# Fitting a nanobody to ribonuclease VapC

An isoleucine near the C-terminus of our target, ribonuclease VapC, marked the spot where the starting nanobody's CDR2 and CDR3 loops converged. Let us look around it, beginning with the sequences.

The target: MIVIDNSVLVAALVGPDPLSSAIRQRLAVEQVVAPDLIDVEAASLLRGFVRSGRLTDQQADRAVAALAAFPLERVPHARLLPGIWSLRETLTAYDATYVALAVSLGATLVTGDRRLAKGAGARCVVEVIGGR

The starting nanobody: EVQLLESGGGEVQPGGSLRLSCAASGFTFSDYVMSWYRQAPGKQREWVSVILDSGFTNYAESVKGRFTISRDNAKNTLYLQMSSLRAEDTAVYYCARDVNSLLDLGPPSWGQGTLVTVKP

Folding the sequences together gives this model.
Amino acid sequence: MIVIDNSVLVAALVGPDPLSSAIRQRLAVEQVVAPDLIDVEAASLLRGFVRSGRLTDQQADRAVAALAAFPLERVPHARLLPGIWSLRETLTAYDATYVALAVSLGATLVTGDRRLAKGAGARCVVEVIGGR
Amino acid sequence: EVQLLESGGGEVQPGGSLRLSCAASGFTFSDYVMSWYRQAPGKQREWVSVILDSGFTNYAESVKGRFTISRDNAKNTLYLQMSSLRAEDTAVYYCARDVNSLLDLGPPSWGQGTLVTVKP
């Protein structure tokens, strides 16, 4: 069981081969969980890729459709709020959402976002993809 | 500037083995996803294998079970161990530095390539 963030999800959807294939295979051997927030953050990242010229509009449209259909267990935020709030002194609420979920499940947090990985610290096991 | 220098190519008979190396410089090697591609004459460059900075590996279906990607971060070197080679494996093999962040999926950096010829 793993928790993923938008950086991993988006790379699985639109990353070039062999990167996207490797990430999809990494996810396929696990039960994948994420907070509902992942969808909004993934859409925001896709928008940034279009604006930067890394994706065409057509590629992003297909990715948004694939995002909605992606096989993962989405978790509502309300039950996470106590955990999110408990982390407020060291993490943003956005980062704390992923960390709180990973802690509550005893799951590894898999992320390509170095700031989230650092912020998680020793609170959960973190698997980082794509450098520092 | 990123430099990737492949070596270890050559001629081999079917069923033979070769080990390719890629010496990397100009970047923090351990931070990057690294991959091998190949290009046969008259064909498009195709993916062969990838190794994530976490150590997770993946392979194109055509090479699974025959090729092994590895990295030595202390030596800034990427490897491709090729075994049970077939005529269709004849190609120029390229080392590629892939992404350094999943938040910025820029294009890979390429080496010059090394030729592998599997004689019929």

Numbering runs sequentially along each chain, without an antibody scheme. Every structure here, and every gain, loss or unchanged result, was estimated by computation rather than measured.

That isoleucine was target Ile129, and the binder's Leu52, Asp53 and Leu102 rested against it. Binder CDR2 also lay along the target helix carrying Pro18, Ala22 and Gln25, while CDR3 reached toward Ser7, Leu45 and Phe49. Binder Asp31 and Asp104 formed salt bridges with target Arg132 and Arg54, respectively. This design was our first running best.

## Step 1: Leu102 to His, Leu105 to Met

With Leu102 to His and Leu105 to Met, the nanobody scored below the start. Binder Leu102 had nestled among target Val8, Ala11, Ile23 and Ile129, a greasy setting that may not suit a polar ring, and Leu105 had touched Phe49. No reliable pose emerged to test that reading.

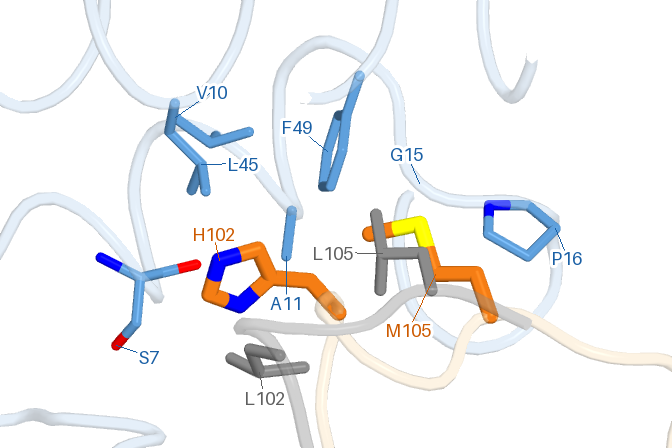
Leu102 to His and Leu105 to Met, with old side chains gray, new ones orange, and target residues including Ser7, Ala11 and Phe49 blue. The close-ups each come from a single predicted structure, whose polar contacts are dashed; the description keeps to bonds found in a majority of the models.

## Step 2: Asp53 to Ser, Leu105 to His

Asp53 to Ser with Leu105 to His was predicted to bind more weakly. Binder Asp53 had hydrogen-bonded to the backbone of target Gly130. Serine has less reach, and histidine is a more polar neighbour for target Phe49, but the variant's placement was too uncertain to blame either.

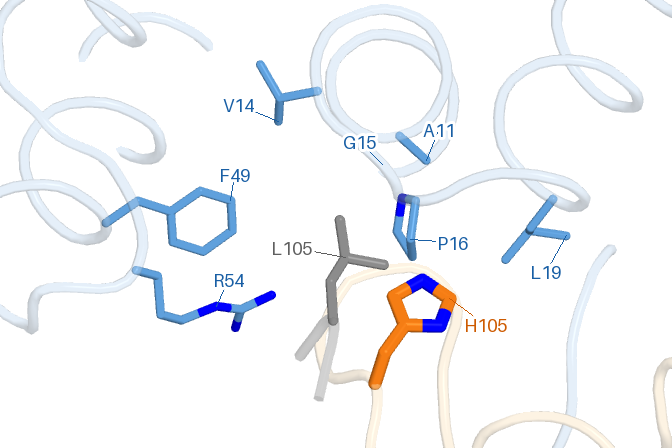
Leu105 to His near target Val14, Leu19 and Phe49.

## Step 3: Leu52 to Glu, Asn58 to Val

After Leu52 to Glu and Asn58 to Val, both in CDR2, the modelled interface deteriorated, with no dependable pose. Glutamate may have brought an unpaired charge against target Ala22 and Ile129, and valine could not repeat asparagine's hydrogen bond to the Ser21 backbone.

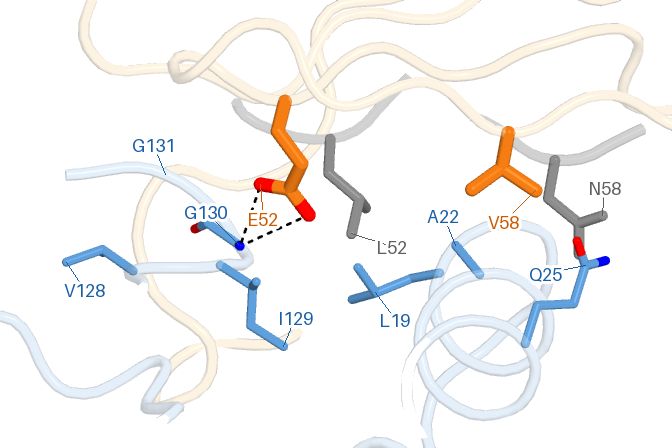
Leu52 to Glu and Asn58 to Val beside target Ala22, Gln25 and Ile129.

## Step 4: Phe56 to Val, Leu105 to Ile

Phe56 to Val and Leu105 to Ile were expected to reduce affinity. The binder's CDR2 ring had lain across target Gln25 and Arg26, which valine would cover less fully, while isoleucine changed the shape offered to Phe49. The new contacts remained unresolved.

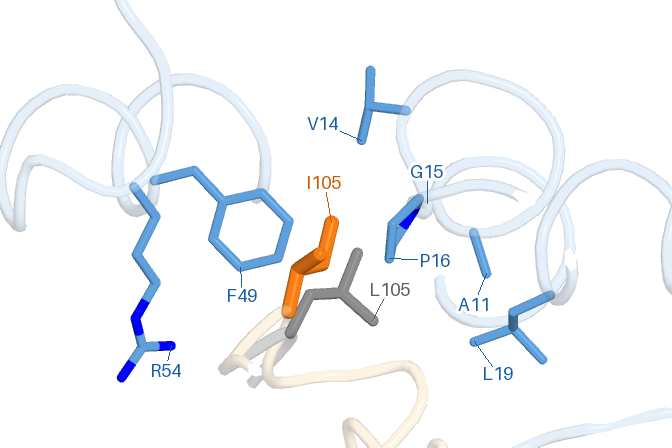
Leu105 to Ile near target Ala11, Val14 and Phe49.

## Step 5: Asp31 to Leu, Phe56 to Ile

Asp31 to Leu with Phe56 to Ile scored below the running best and could not be placed reliably. CDR1 gave up the charge that had paired with target Arg132, and CDR2 its ring against Gln25 and Arg26. Either loss could have mattered.

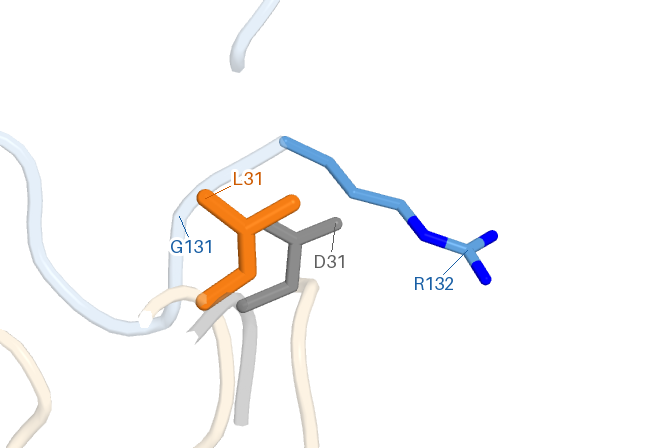
Asp31 to Leu beside target Gly131 and Arg132.

## Step 6: Val50 to Asp, Asn100 to Gly

Weaker binding was predicted for Val50 to Asp with Asn100 to Gly. Binder Val50 had touched target Pro18, an unpromising partner for a charge. Binder Asn100 had bonded to target Arg114 through its backbone, which glycine might loosen. Without a trustworthy pose, both ideas stayed conjecture.

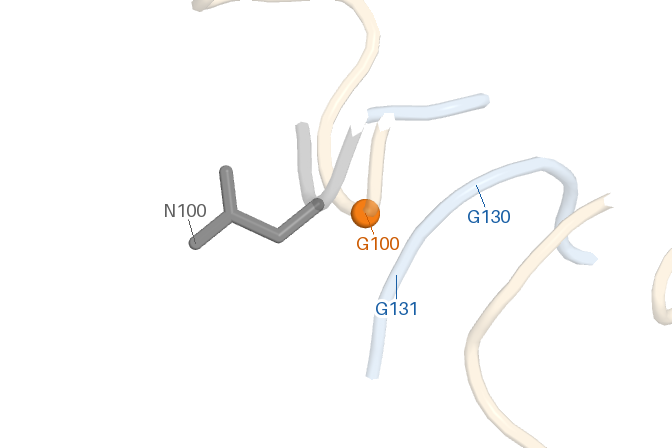
Asn100 to Gly near target Gly130 and Gly131.

## Step 7: Asp104 to Gln, Leu105 to Ser

Asp104 to Gln and Leu105 to Ser made the modelled interface deteriorate. These CDR3 replacements removed both the charge facing target Arg54 and the nonpolar bulk against Phe49, and no convincing arrangement took their place.

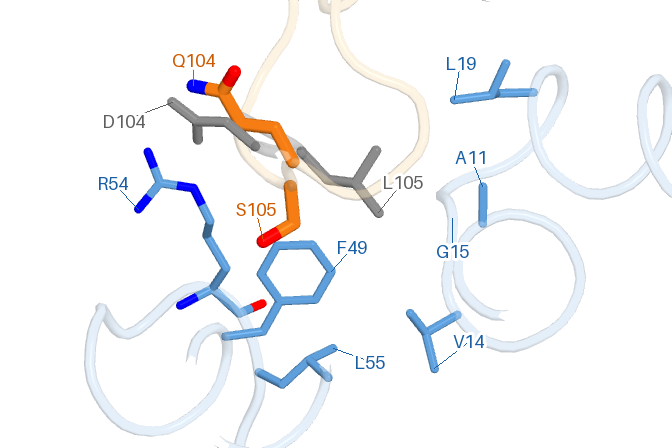
Asp104 to Gln and Leu105 to Ser, laid onto the earlier pose, near target Phe49 and Arg54.

## Step 8: Leu52 to Tyr, Phe56 to Tyr

The variant carrying Leu52 to Tyr and Phe56 to Tyr scored below the start. A ring at binder position 52 might have crowded target Ala22 and Ile129, whereas position 56 gained only a hydroxyl. The pose was too doubtful to decide.

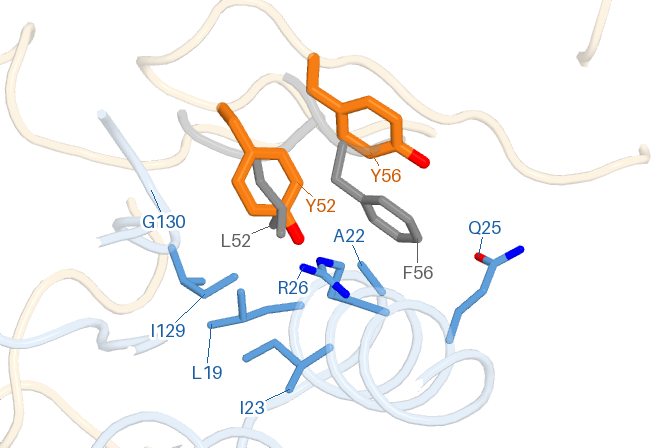
Leu52 to Tyr and Phe56 to Tyr with target Ala22, Arg26 and Ile129.

## Step 9: Asn100 to Tyr, Leu105 to Asn

Asn100 to Tyr with Leu105 to Asn was predicted to bind more weakly, and its position was unsettled. Tyrosine added bulk where the binder's backbone had met target Arg114, and asparagine probably suited Phe49 less well than leucine had.

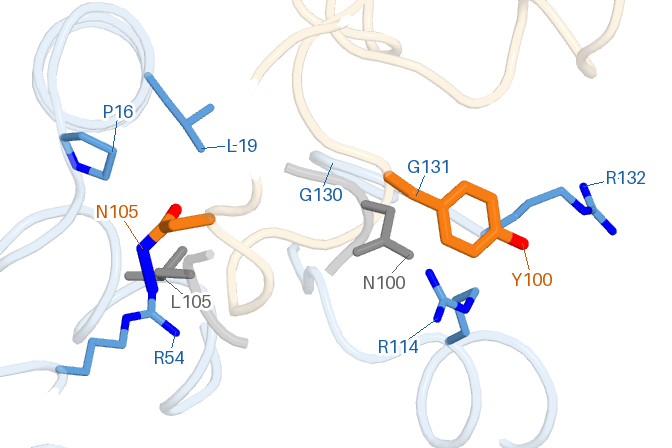
Asn100 to Tyr and Leu105 to Asn with target Leu19, Arg54 and Arg114.

## Step 10: Val33 to Leu, Asn58 to Leu

Reduced affinity was expected from Val33 to Leu and Asn58 to Leu, so the start remained the running best. The first enlarged a CDR1 side chain already touching target Leu19, and the second removed the group bonding to Ser21. No firm pose showed which mattered.

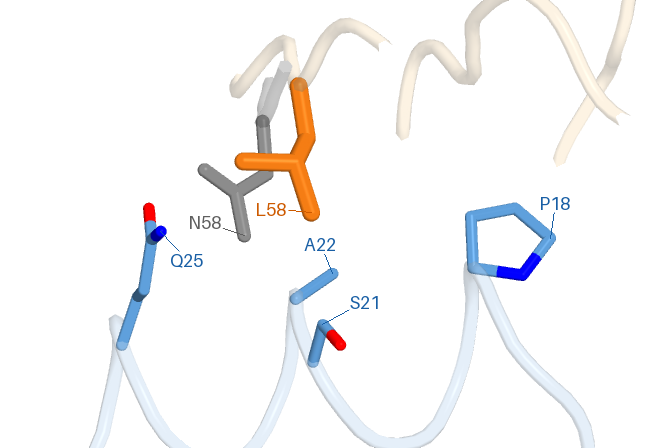
Asn58 to Leu beside target Ser21, Ala22 and Gln25.

## Step 11: Asn58 to His, Asp104 to Glu

With Asn58 to His and Asp104 to Glu, the modelled interface improved greatly, and both replacements were carried forward. Binder Asn58 had bonded to the target's Ser21 backbone and touched Ala22. Histidine also hydrogen-bonded to Ser21, while spreading across Ser21, Ala22 and Gln25.

Binder Glu104, meanwhile, lost the salt bridge to target Arg54 and merely grazed Phe49. The contacts thus pointed toward histidine, whose flat, polar ring can pack and bond at once, although neither replacement was tested alone.

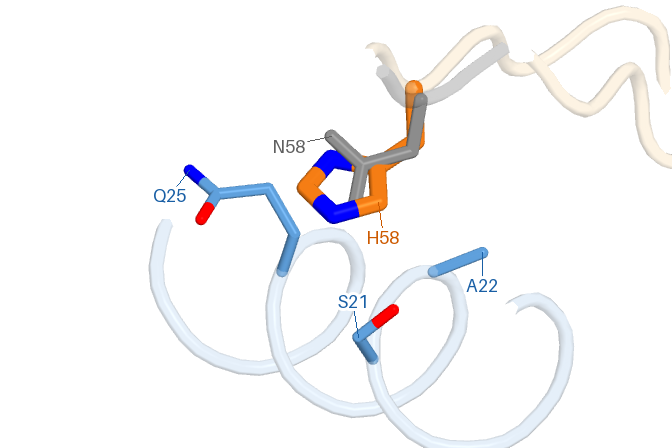
Asn58 to His beside target Ser21, Ala22 and Gln25.

## Step 12: Val33 to Leu, Asp53 to His

Val33 to Leu with Asp53 to His scored far below the new running best. Binder Asp53 had been bonding to the backbone of target Gly130 and Gly131, and Val33 touching Leu19. Larger residues may have fitted poorly there, though no credible pose confirmed it.

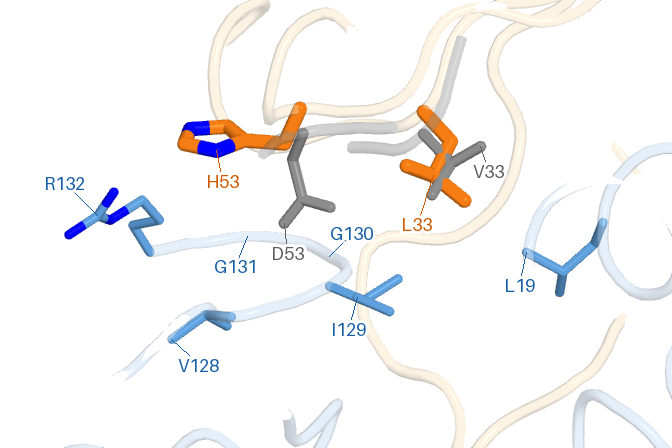
Val33 to Leu and Asp53 to His near target Leu19, Ile129 and Gly130.

## Step 13: Asp53 to Ala, Leu103 to Lys

Asp53 to Ala with Leu103 to Lys was predicted to bind much more tightly and became the running best. Binder Leu103 had lain against target Ser7, Leu45 and Asp113. Lysine kept those contacts and added a salt bridge to Asp113, its long hydrocarbon stem and charged tip plausibly matching this mixed surface.

Binder Ala53 traded aspartate's hydrogen bonds for a backbone-to-backbone bond with target Ile129. Elsewhere, binder Asp31 left target Arg132 for a salt bridge with Arg114, and binder Ser101 lost a backbone bond to Gly130. With so much rearranged, the credit belonged to the pair.

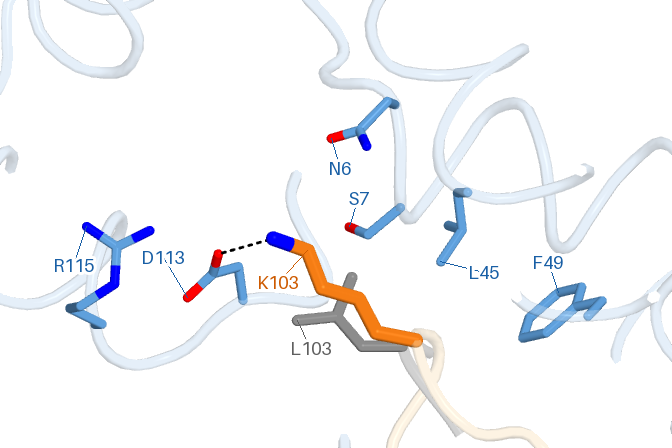
Leu103 to Lys among target Ser7, Leu45 and Asp113.

## Step 14: Ser30 to Val, Tyr32 to Met

Ser30 to Val and Tyr32 to Met left predicted binding about the same and were not kept. Binder Ser30 had only brushed target Arg114, and valine found no lasting partner. Methionine took over tyrosine's contact with target Gly131, suggesting some tolerance in this part of CDR1.

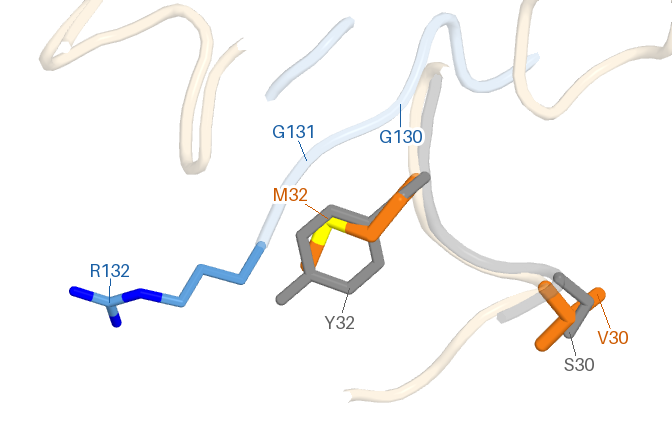
Ser30 to Val and Tyr32 to Met near target Gly131 and Arg132.

## Step 15: Tyr32 to Gln, Leu102 to Gln

Following Tyr32 to Gln and Leu102 to Gln, the modelled interface deteriorated sharply. Binder Gln102 abandoned target Ala11 and Ile129 for Phe49 and a backbone bond to Arg54, while Gln32 bonded to the Gly131 backbone. Binder Val33, Val99 and Asn100 also lost contacts. New hydrogen bonds apparently could not repay the lost nonpolar packing.

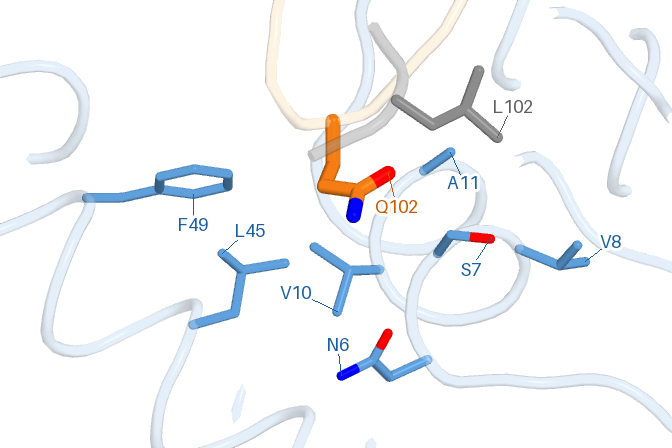
Leu102 to Gln among target Ser7, Ala11 and Phe49.

## Step 16: Asn100 to Asp, Lys103 to Arg

Asn100 to Asp with Lys103 to Arg scored about level with the running best, which stayed. Binder Asp100 and Glu104 gained salt bridges to target Arg132. Binder Arg103 still paired with Asp113, but lost lysine's packing and sat near Arg132's like charge, so gains and costs may have cancelled.

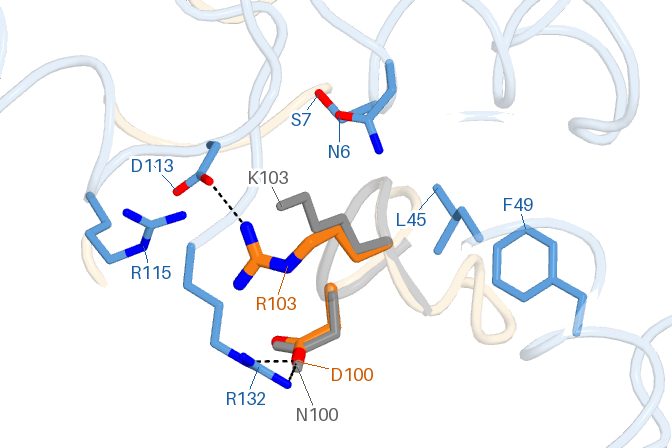
Asn100 to Asp and Lys103 to Arg with target Ser7, Asp113 and Arg132.

## Step 17: Asp31 to Gln, Ser101 to Tyr

Asp31 to Gln and Ser101 to Tyr were expected to reduce affinity greatly. Glutamine preserved the backbone bonds but not the salt bridge to target Arg114. Tyrosine leaned on target Arg132, which serine had hardly reached, while binder Tyr32, Val33 and Val99 lost their packing. The missing charge, the added bulk or both could have been responsible.

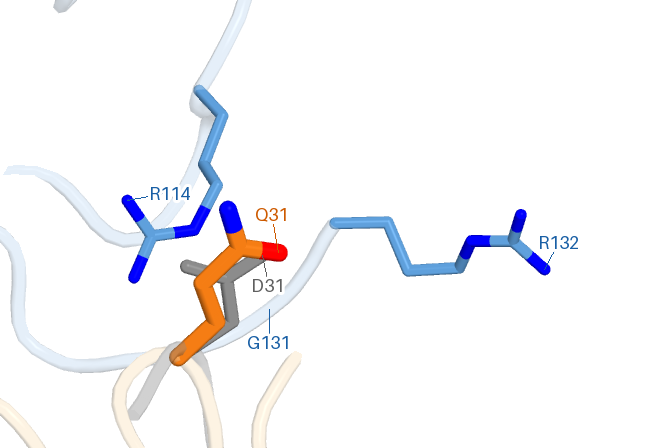
Asp31 to Gln beside target Arg114, Gly131 and Arg132.

## Step 18: Val50 to Leu, Lys103 to Phe

Val50 to Leu with Lys103 to Phe was predicted to bind far more weakly. Leucine reached target Ala22 as well as Pro18, while phenylalanine settled on Leu45 and Phe49, forfeiting the Asp113 salt bridge. The nanobody shifted, and its Asp31, Tyr32 and Ala53 lost contacts, so the extra bulk may have come at the expense of overall fit.

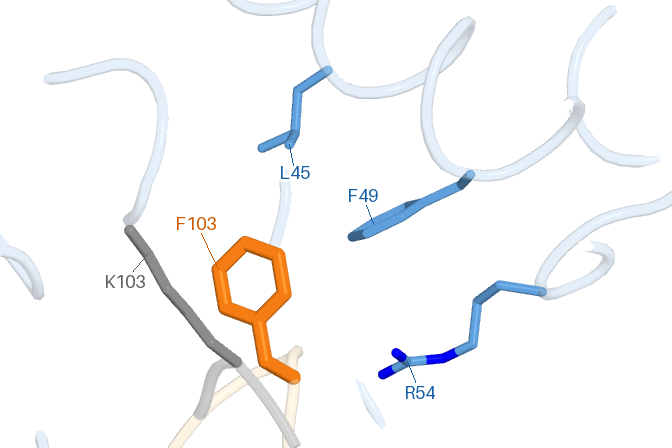
Lys103 to Phe, with the old binder laid onto the new pose, near target Leu45, Phe49 and Arg54.

## What the predictions favored

The best design overall came from step 13 and scored far above the start. It carried Asp53 to Ala, Asn58 to His, Leu103 to Lys and Asp104 to Glu.

Its sequence: EVQLLESGGGEVQPGGSLRLSCAASGFTFSDYVMSWYRQAPGKQREWVSVILASGFTHYAESVKGRFTISRDNAKNTLYLQMSSLRAEDTAVYYCARDVNSLKELGPPSWGQGTLVTVKP

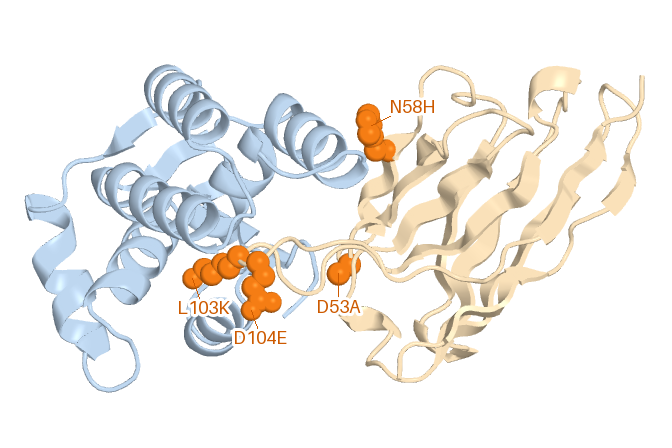
The final complex, with the target pale blue, the binder pale orange and side chains differing from the start as orange spheres.

So what should we offer this target? Because replacements came in pairs, each preference is an inference. The predictions favored a nonpolar centre of moderate-sized side chains: binder Leu102, Leu52 and Val33 around target Ile129, Val50 on Pro18, Val99 on Leu19, and Leu105 on Phe49. Along the target helix they favored rings, with binder Phe56 over Gln25 and Arg26, and His58 both packing and bonding at Ser21.

Around that centre, they favored matched charges: a long, positive side chain at binder position 103 for target Asp113, and an acid at 31 for Arg114. A small alanine sufficed at binder position 53, where the backbone made the bond, as it also did for Asn100 and Glu104 in the final model.

The predictions argued against putting polar groups on the nonpolar contacts, enlarging side chains that already fitted, and removing those matched charges. Extra contacts alone were no guide, since the favored designs gained theirs while keeping the nonpolar centre in place.